A phenylalanine, the second of an adjacent pair on a loop of chalcone isomerase from Flavobacteriales, was the most distinctive residue of the site addressed by a 66-residue, three-helix minibinder.

Target sequence: MKTLFLTIAIVLVSFQFQAQTITVSDREIPTEMTINEKEVKLNGTGIREKFFMDLYVGGLYLTNKSKDAQAIIKANEPMGIKIHIVSKLISSKKMIDAVEEGFENSTDGNQEQYREKINTFISFFKDEINKEDVFDIAYHPETGTTVYKNKSKKGSIKGLDFKKALFGIWLSDNPADDDLKEGMLNL

Starting binder sequence: NLDQEEIRDIYEHVLARKARAEKEPKSGERDELIRRLSRFAAVNKALLEGGINMPDDDFERVLKAV

A model of the two together, with the target as the first chain:
């Protein structure tokens, strides 16, 4: 009787501490993210696809749900992007190359004005990347853009102009993947 | 660059998607997807048989051509 009550209590506590999630591509994606003590909510999810393969699940987190990509890019408020790696095709080098291409496309070829910040951002992806790794890109006006890998902080980069260029990788008129953008905007 | 193990993983995935599509009701969109998957699978198969690795950009060009 006492052992059964302990087992039930452990299961119940586990349910209550488990973050609410949705299932995308057989992965549990949290519906909320905390950024510098501010809670942001999942706005939408999409899949980055290449070579007929799913590469990662992307999630966009906002203070208020929105479908307006330009307003989101420009906003100086807490927001985040979650990248859940679902393919072994994603390596550190391939991610870095994709980020470089993303900044070029996001800035219409004017990415060199952000070169030091881009190099710092890229350095957060230098370690080996494995299937099921999770990156969180968390923006806050006071702390800038902070990158986490599997909840371990990699570093922070200040500046709203950099955040606009960075979020533009996914949300600009020249995004990394059109279907991913639509999903993140819940379109 | 995609290496042989990566190309094999893509090849196996493409074959699995083709098999799923072949079980769907016949349509113009379904038939076009099967044709694209077949052509891309053939490229991957040739690279595996030849032991040839390929830059990611070249793979993207092949994908757009199929």
């Amino acid at each position: 009787m006492k052992t059964l009550f302990l087992t039930i209590a452990i299961v119940l506590v586990s349910f209550q501490f488990q973050a609410q999630t949705i299932t995308v591509s057989d992965r549990e994606i949290p519906t909320e993210m905390t950024i510098n003590e501010k809670e942001v909510k999942l706005n939408g999810t999409g899949i980055r696809e290449k070579f007929f393969m799913d590469l990662y699940v992307g999630g966009l987190y906002l203070t208020n749900k929105s479908k307006d990509a330009q307003a989101i890019i420009k906003a100086n408020e807490p927001m985040g992007i979650k990248i859940h790696i679902v393919s072994k095709l994603i390596s550190s080098k391939k991610m870095i190359d994709a980020v470089e291409e993303g900044f070029e496309n996001s800035t219409d070829g004017n990415q060199e004005q952000y070169r030091e910040k881009i190099n710092t951002f890229i350095s957060f992806f230098k370690d080996e990347i494995n299937k099921e790794d999770v990156f969180d890109i968390a923006y806050h006006p006071e702390t800038g853009t902070t990158v986490y890998k599997n909840k371990s902080k990699k570093g922070s980069i200040k500046g709203l102009d950099f955040k606009k260029a960075l979020f533009g990788i996914w949300l600009s008129d020249n995004p990394a993947d059109d279907d991913l953008k639509e999903g993140m905007l819940n379109l | 660059n995609l290496d042989q193990e990566e190309i094999r993983d893509i090849y196996e995935h493409v074959l699995a998607r083709k098999a799923r599509a072949e079980k769907e009701p016949k349509s113009g969109e379904r038939d076009e997807l099967i044709r694209r998957l077949s052509r891309f699978a053939a490229v991957n198969k040739a690279l595996l048989e030849g032991g040839i690795n390929m830059p990611d950009d070249d793979f993207e060009r092949v994908l757009k051509a199929v």

That residue, target F52, lay between F51 and M53, and the site also included target K50, K88, L89 and K94. All structures and effects on binding described here were computed, not measured. Each trial applied swaps to the baseline, the highest-ranking binder up to that point.

Trial 1 combined E6→M and I10→F in the binder's first helix. E6 had touched target L89 and formed a salt bridge with K94, while I10 had nestled against target F51, M53 and L89. The pair was predicted to weaken binding greatly. No reliable pose emerged. A larger side chain at position 10 may have crowded a snug hydrophobic patch, but neither swap was tested alone.

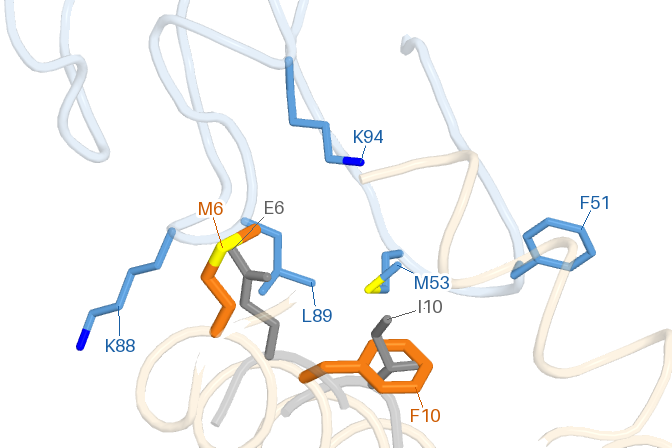
Binder swaps I10→F and E6→M, with old side chains in gray, new ones in orange, and target F51, M53, K88, L89 and K94 in blue. Only one of the repeated predictions is pictured each time, with dashes for its possible hydrogen bonds; the text follows the consensus of the predictions, so the two can differ.

Trial 2 made N1→E and L37→T. The binder's N1 had formed a backbone hydrogen bond with target K94, and L37, in the second helix, had rested on target F52. The variant ranked lower. Its placement was uncertain, though the shorter, more polar threonine plausibly covered the aromatic ring less well.

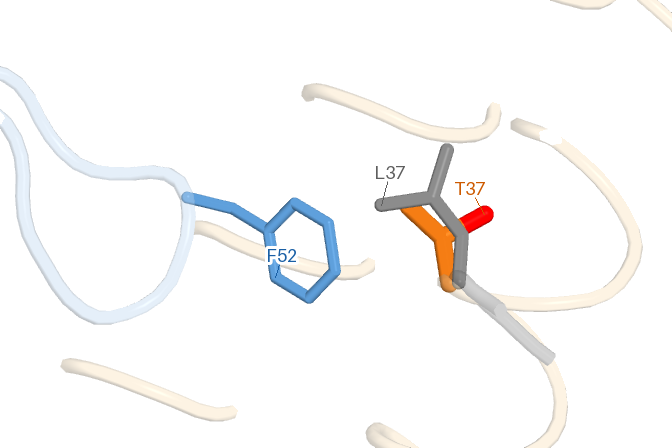
Binder swap L37→T beside target F52.

Trial 3 introduced E6→L, R36→P and F59→N, one in each helix. The old residues had contacted target L89 and K94, F52, and F51, respectively. Predicted binding was much weaker, and the complex could not be modelled with confidence. Proline may have disrupted the second helix, and asparagine was probably a poor partner for a phenyl ring.

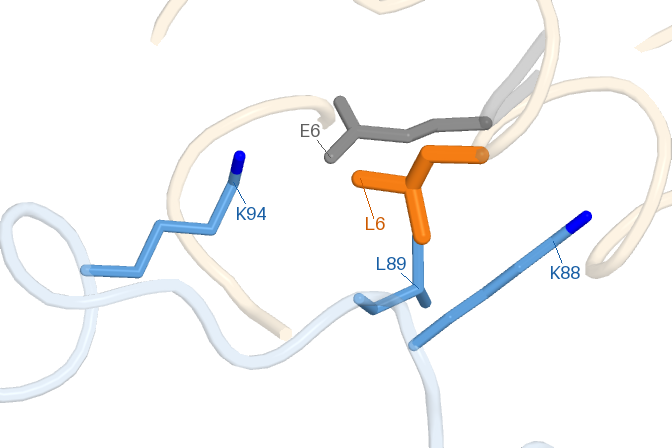
Binder swap E6→L, overlaid on the baseline pose, with target K88, L89 and K94.

Trial 4 paired E6→W with D56→Y. E6 had engaged target L89 and K94, whereas D56, in the third helix, had only grazed target F51 and K94. The ranking was essentially unchanged, and the baseline was retained. W6 lay against target L89 and K94, and Y56 against F51 and K94. This packing may have offset the loss of the salt bridge and of binder L2 and E60 packing against target F51 and K50, respectively.

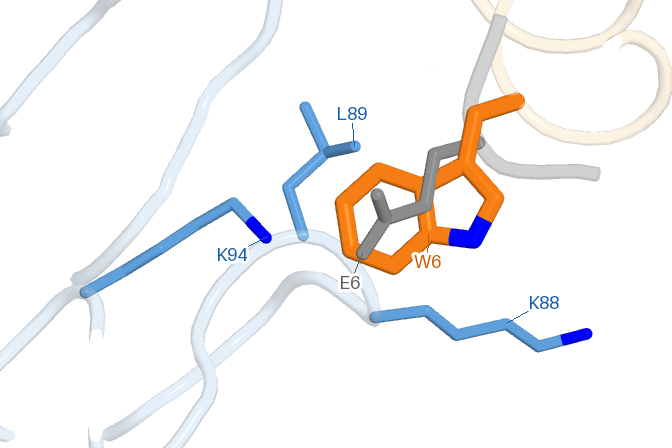
Binder swap E6→W with target K88, L89 and K94.

Trial 5 tested D9→Y and E60→D. D9, in the first helix, had leaned on target K88 and paired with its charge. E60, in the third, had done likewise with target K50 while also touching F51. The swaps were predicted to strengthen binding greatly, and both entered the baseline. Y9 spread across target M53, K88 and L89 and hydrogen-bonded to the K88 backbone, while D60 kept only the salt bridge. Target F52 gained contact with binder V66 and lost it with V14. The tyrosine, offering both a broad ring and a hydroxyl, was the likelier source of the gain, although it was not isolated.

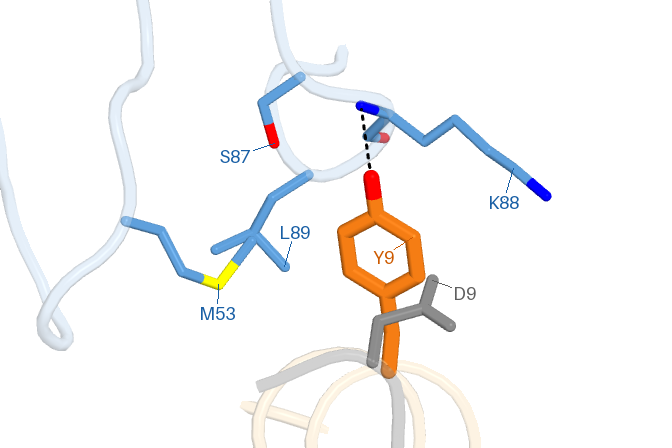
Binder swap D9→Y with target M53, S87, K88 and L89.

In trial 6, E6→D shortened the acid facing target L89 and K94, and L33→K replaced a second-helix leucine that had touched target F52. This variant ranked below the baseline. D6 preserved both interactions, but K33 made no stable contact with the target. Lost hydrophobic cover on F52 was a plausible cause, even though binder R17 now lay against that residue.

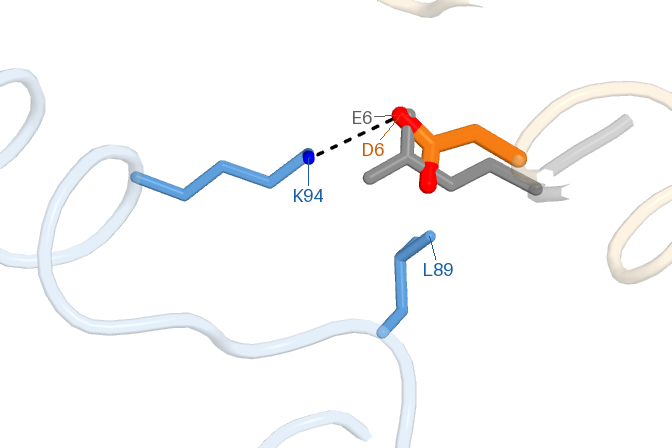
Binder swap E6→D with target L89 and K94.

Trial 7 applied L2→Q and L33→T to leucines that had contacted target F51 and F52, respectively. The result ranked far lower. No dependable pose was obtained, but polar side chains presumably shielded the two rings poorly.

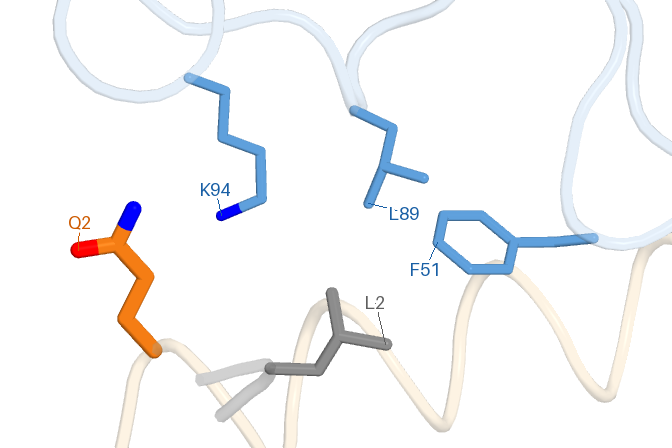
Binder swap L2→Q, overlaid on the baseline pose, with target F51, L89 and K94.

Trial 8 altered the third helix through F59→L and L63→E. F59 had met target F51, and L63 had lain against target K50, F51 and F52. Stronger binding was predicted, and both swaps were carried forward. L59 still touched F51, while E63 contacted both phenylalanines and hydrogen-bonded to their backbone. Binder D60 exchanged its salt bridge with target K50 for simple packing. Glutamate probably suited this loop because its carboxylate could accept bonds from backbone amides while its methylene groups retained some nonpolar contact, although L59 may also have contributed.

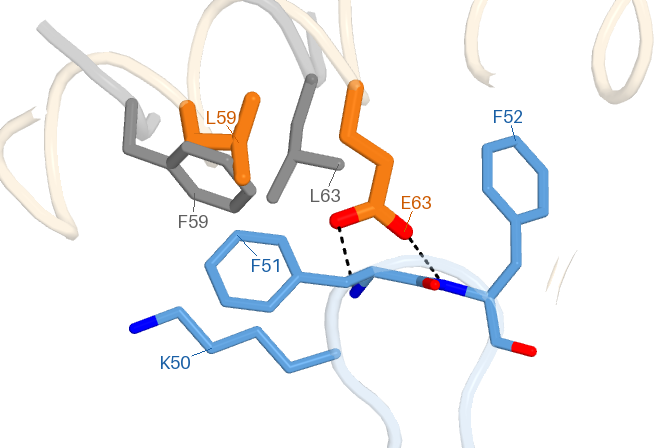
Binder swaps L63→E and F59→L with target K50, F51 and F52.

Trial 9 comprised N1→M, R17→Y and D60→E. In the baseline, N1 had merely brushed target K94, R17 had formed a salt bridge with target E49 and a hydrogen bond to the F52 backbone, and D60 had touched target K50. The variant ranked higher and became the baseline. M1 remained peripheral, Y17 settled against F52 from the first helix, and E60 restored the K50 salt bridge. Binder H13 also gained a hydrogen bond to the target F52 backbone, and binder D56 a salt bridge with target K94. The benefit may have been shared between aromatic packing and these polar interactions.

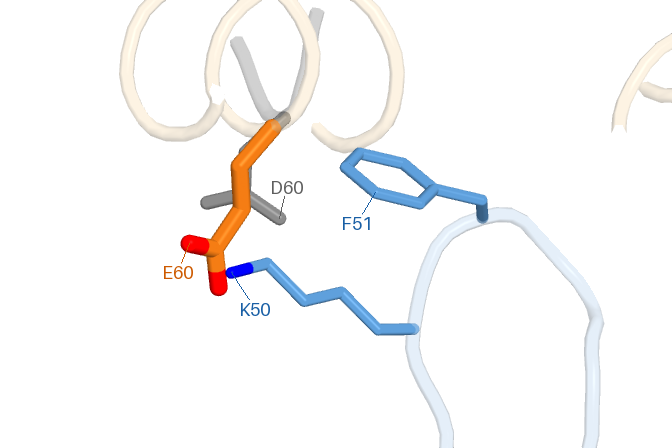
Binder swap D60→E with target K50 and F51.

Trial 10 replaced two tyrosines, through Y9→M and Y17→W. Y9 had spanned target M53, K88 and L89, and Y17 had abutted target F52. Together the swaps were predicted to weaken binding. M9 reached only K88 and made no hydrogen bond, whereas W17 stayed on F52. Binder L33 lost its contact with that ring, and binder M1 gained a backbone hydrogen bond with target K94. The smaller footprint at position 9 seemed the simplest explanation.

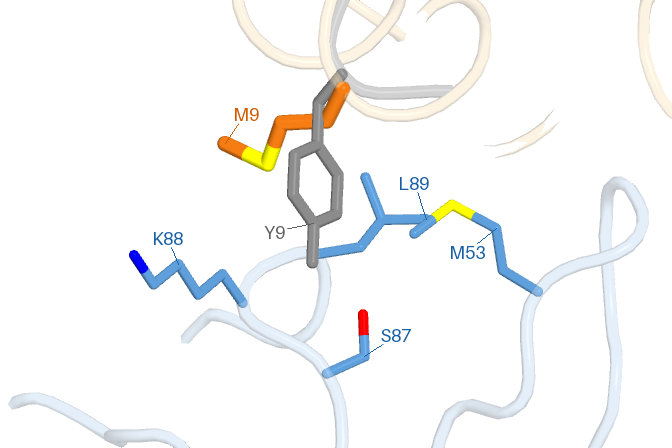
Binder swap Y9→M with target M53, S87, K88 and L89.

Trial 11 brought together E6→L, Y9→R and D57→E. E6 had contacted target L89 and K94, Y9 had covered target M53, K88 and L89, and D57 had sat near the similarly charged target E101. The design fell far in rank and could not be placed reliably. Removing an acid and adding arginine near two target lysines may have been electrostatically unfavorable, on top of the loss of the tyrosine.

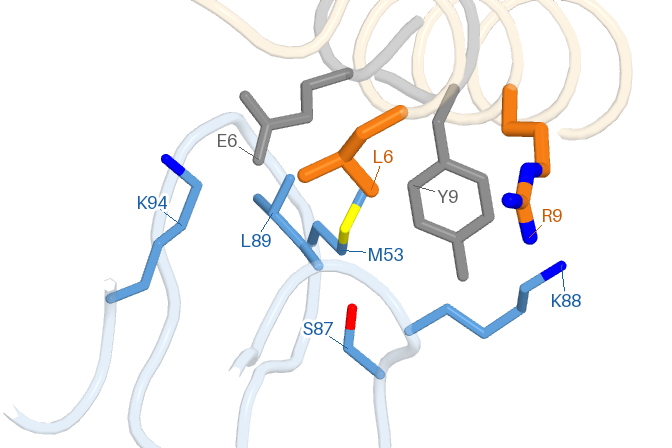
Binder swaps Y9→R and E6→L, overlaid on the baseline pose, with target M53, S87, K88, L89 and K94.

Trial 12 consisted of Y17→R and E63→Q. Y17 had touched target F52, and E63 had bonded to the backbone of target F51 and F52. Predicted binding stayed about level, so the baseline stood. R17 regained its links to target E49 and the F52 backbone. Q63 touched both phenylalanines but bonded only to F51, and binder H13 lost its bond to F52. The gains and losses appeared roughly to cancel.

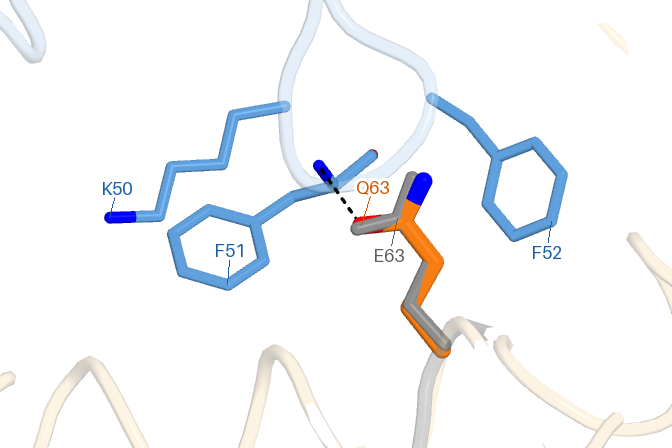
Binder swap E63→Q with target K50, F51 and F52.

In trial 13, Y9→V replaced the ring lying across target M53, K88 and L89, and L37→Q replaced a leucine next to target F52. Much weaker binding was predicted, with no trustworthy pose. Valine lacked the reach and hydroxyl of tyrosine, and glutamine was more polar than leucine, so either could have been responsible.

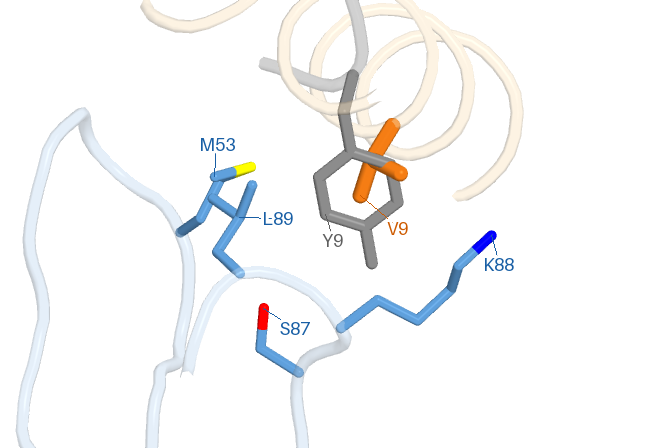
Binder swap Y9→V with target M53, S87, K88 and L89.

Trial 14 examined H13→Q and E60→D. H13, in the first helix, had touched target M53 and bonded to the F52 backbone, while E60 had paired with target K50. The variant ranked about even with the baseline and was not adopted. Q13 and D60 stayed against M53 and K50, respectively, without the hydrogen bond or salt bridge, suggesting that neither interaction was essential.

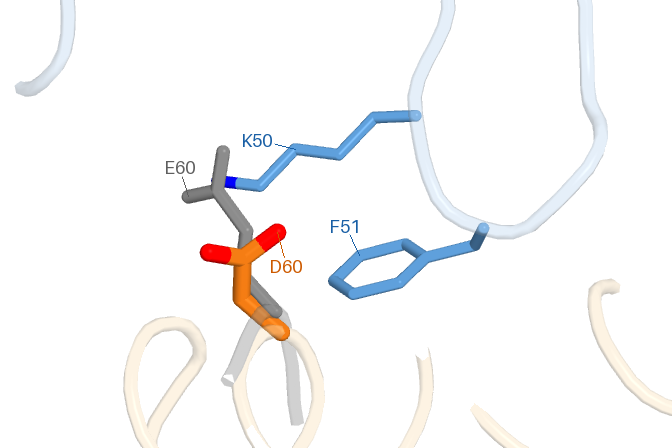
Binder swap E60→D with target K50 and F51.

Trial 15 joined L2→K with I10→V. Both old residues had contacted target F51, and I10 had also met M53 and L89. The swaps were predicted to weaken binding sharply. The bound arrangement was unresolved, but a charge at position 2 and a smaller side chain at position 10 may have loosened the nonpolar enclosure of F51.

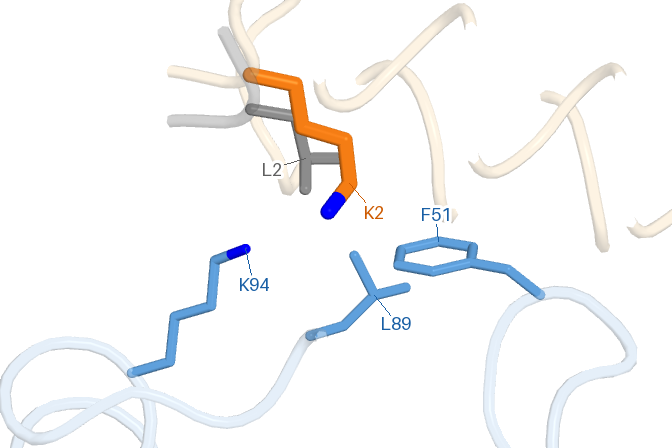
Binder swap L2→K with target F51, L89 and K94.

Trial 16 made H13→F and F40→V. H13 had engaged target M53 and the F52 backbone, and F40, in the second helix, had touched both target phenylalanines. The variant ranked far below the baseline and gave no convincing pose. Valine was probably too small to span both rings. Losing the histidine's hydrogen bond had been tolerated in trial 14, although a bulkier ring at position 13 could have carried its own cost.

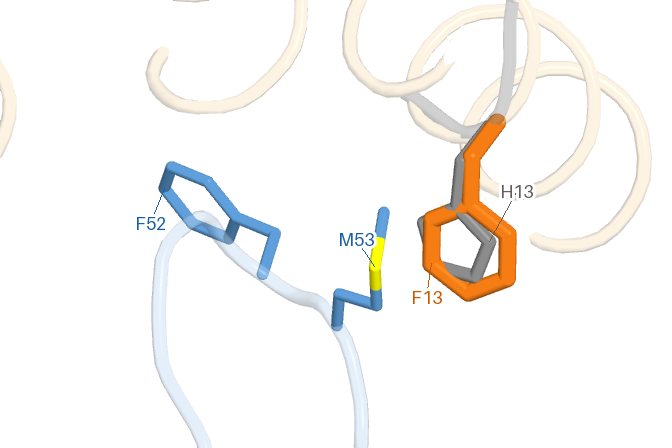
Binder swap H13→F, overlaid on the baseline pose, with target F52 and M53.

The best design overall was the baseline established in trial 9, which ranked far above the start and had a confidently predicted interface. It carried N1→M, D9→Y, R17→Y, F59→L and L63→E, with position 60 back at glutamate.

Final binder sequence: MLDQEEIRYIYEHVLAYKARAEKEPKSGERDELIRRLSRFAAVNKALLEGGINMPDDDLERVEKAV

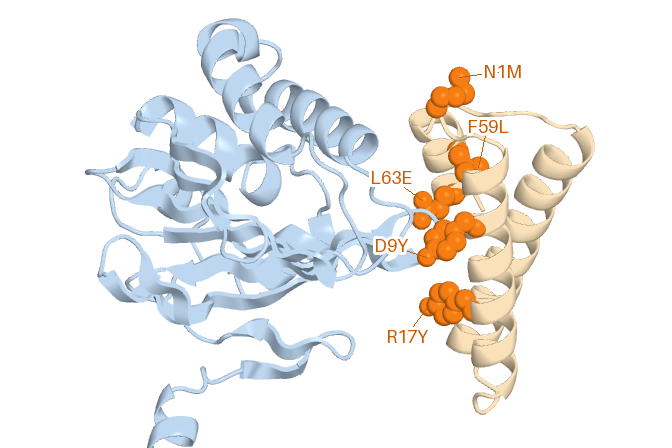
The whole final complex, with the target in pale blue, the binder in pale orange, and side chains that differ from the start as orange spheres.

Taken together, the predictions favored a binder that enclosed target F51 and F52 in hydrophobic side chains: L2, I10 and L59 at the first ring, L33 and L37 at the second, and an aromatic F40 across both. They also favored tyrosine at binder position 9, covering target M53, K88 and L89, and a hydrogen-bond acceptor such as glutamate at position 63, facing the backbone of the phenylalanine loop. Acids at binder positions 6, 56 and 60 complemented target K94 and K50, though individual salt bridges appeared dispensable. In the combinations tested, position 13 accepted histidine or glutamine, and position 17 tyrosine or arginine. The changes to avoid, all inferred from swaps made in groups, were polar or charged residues at positions 2, 33 and 37, resizing I10, shrinking F40, replacing Y9, and placing proline in the second helix.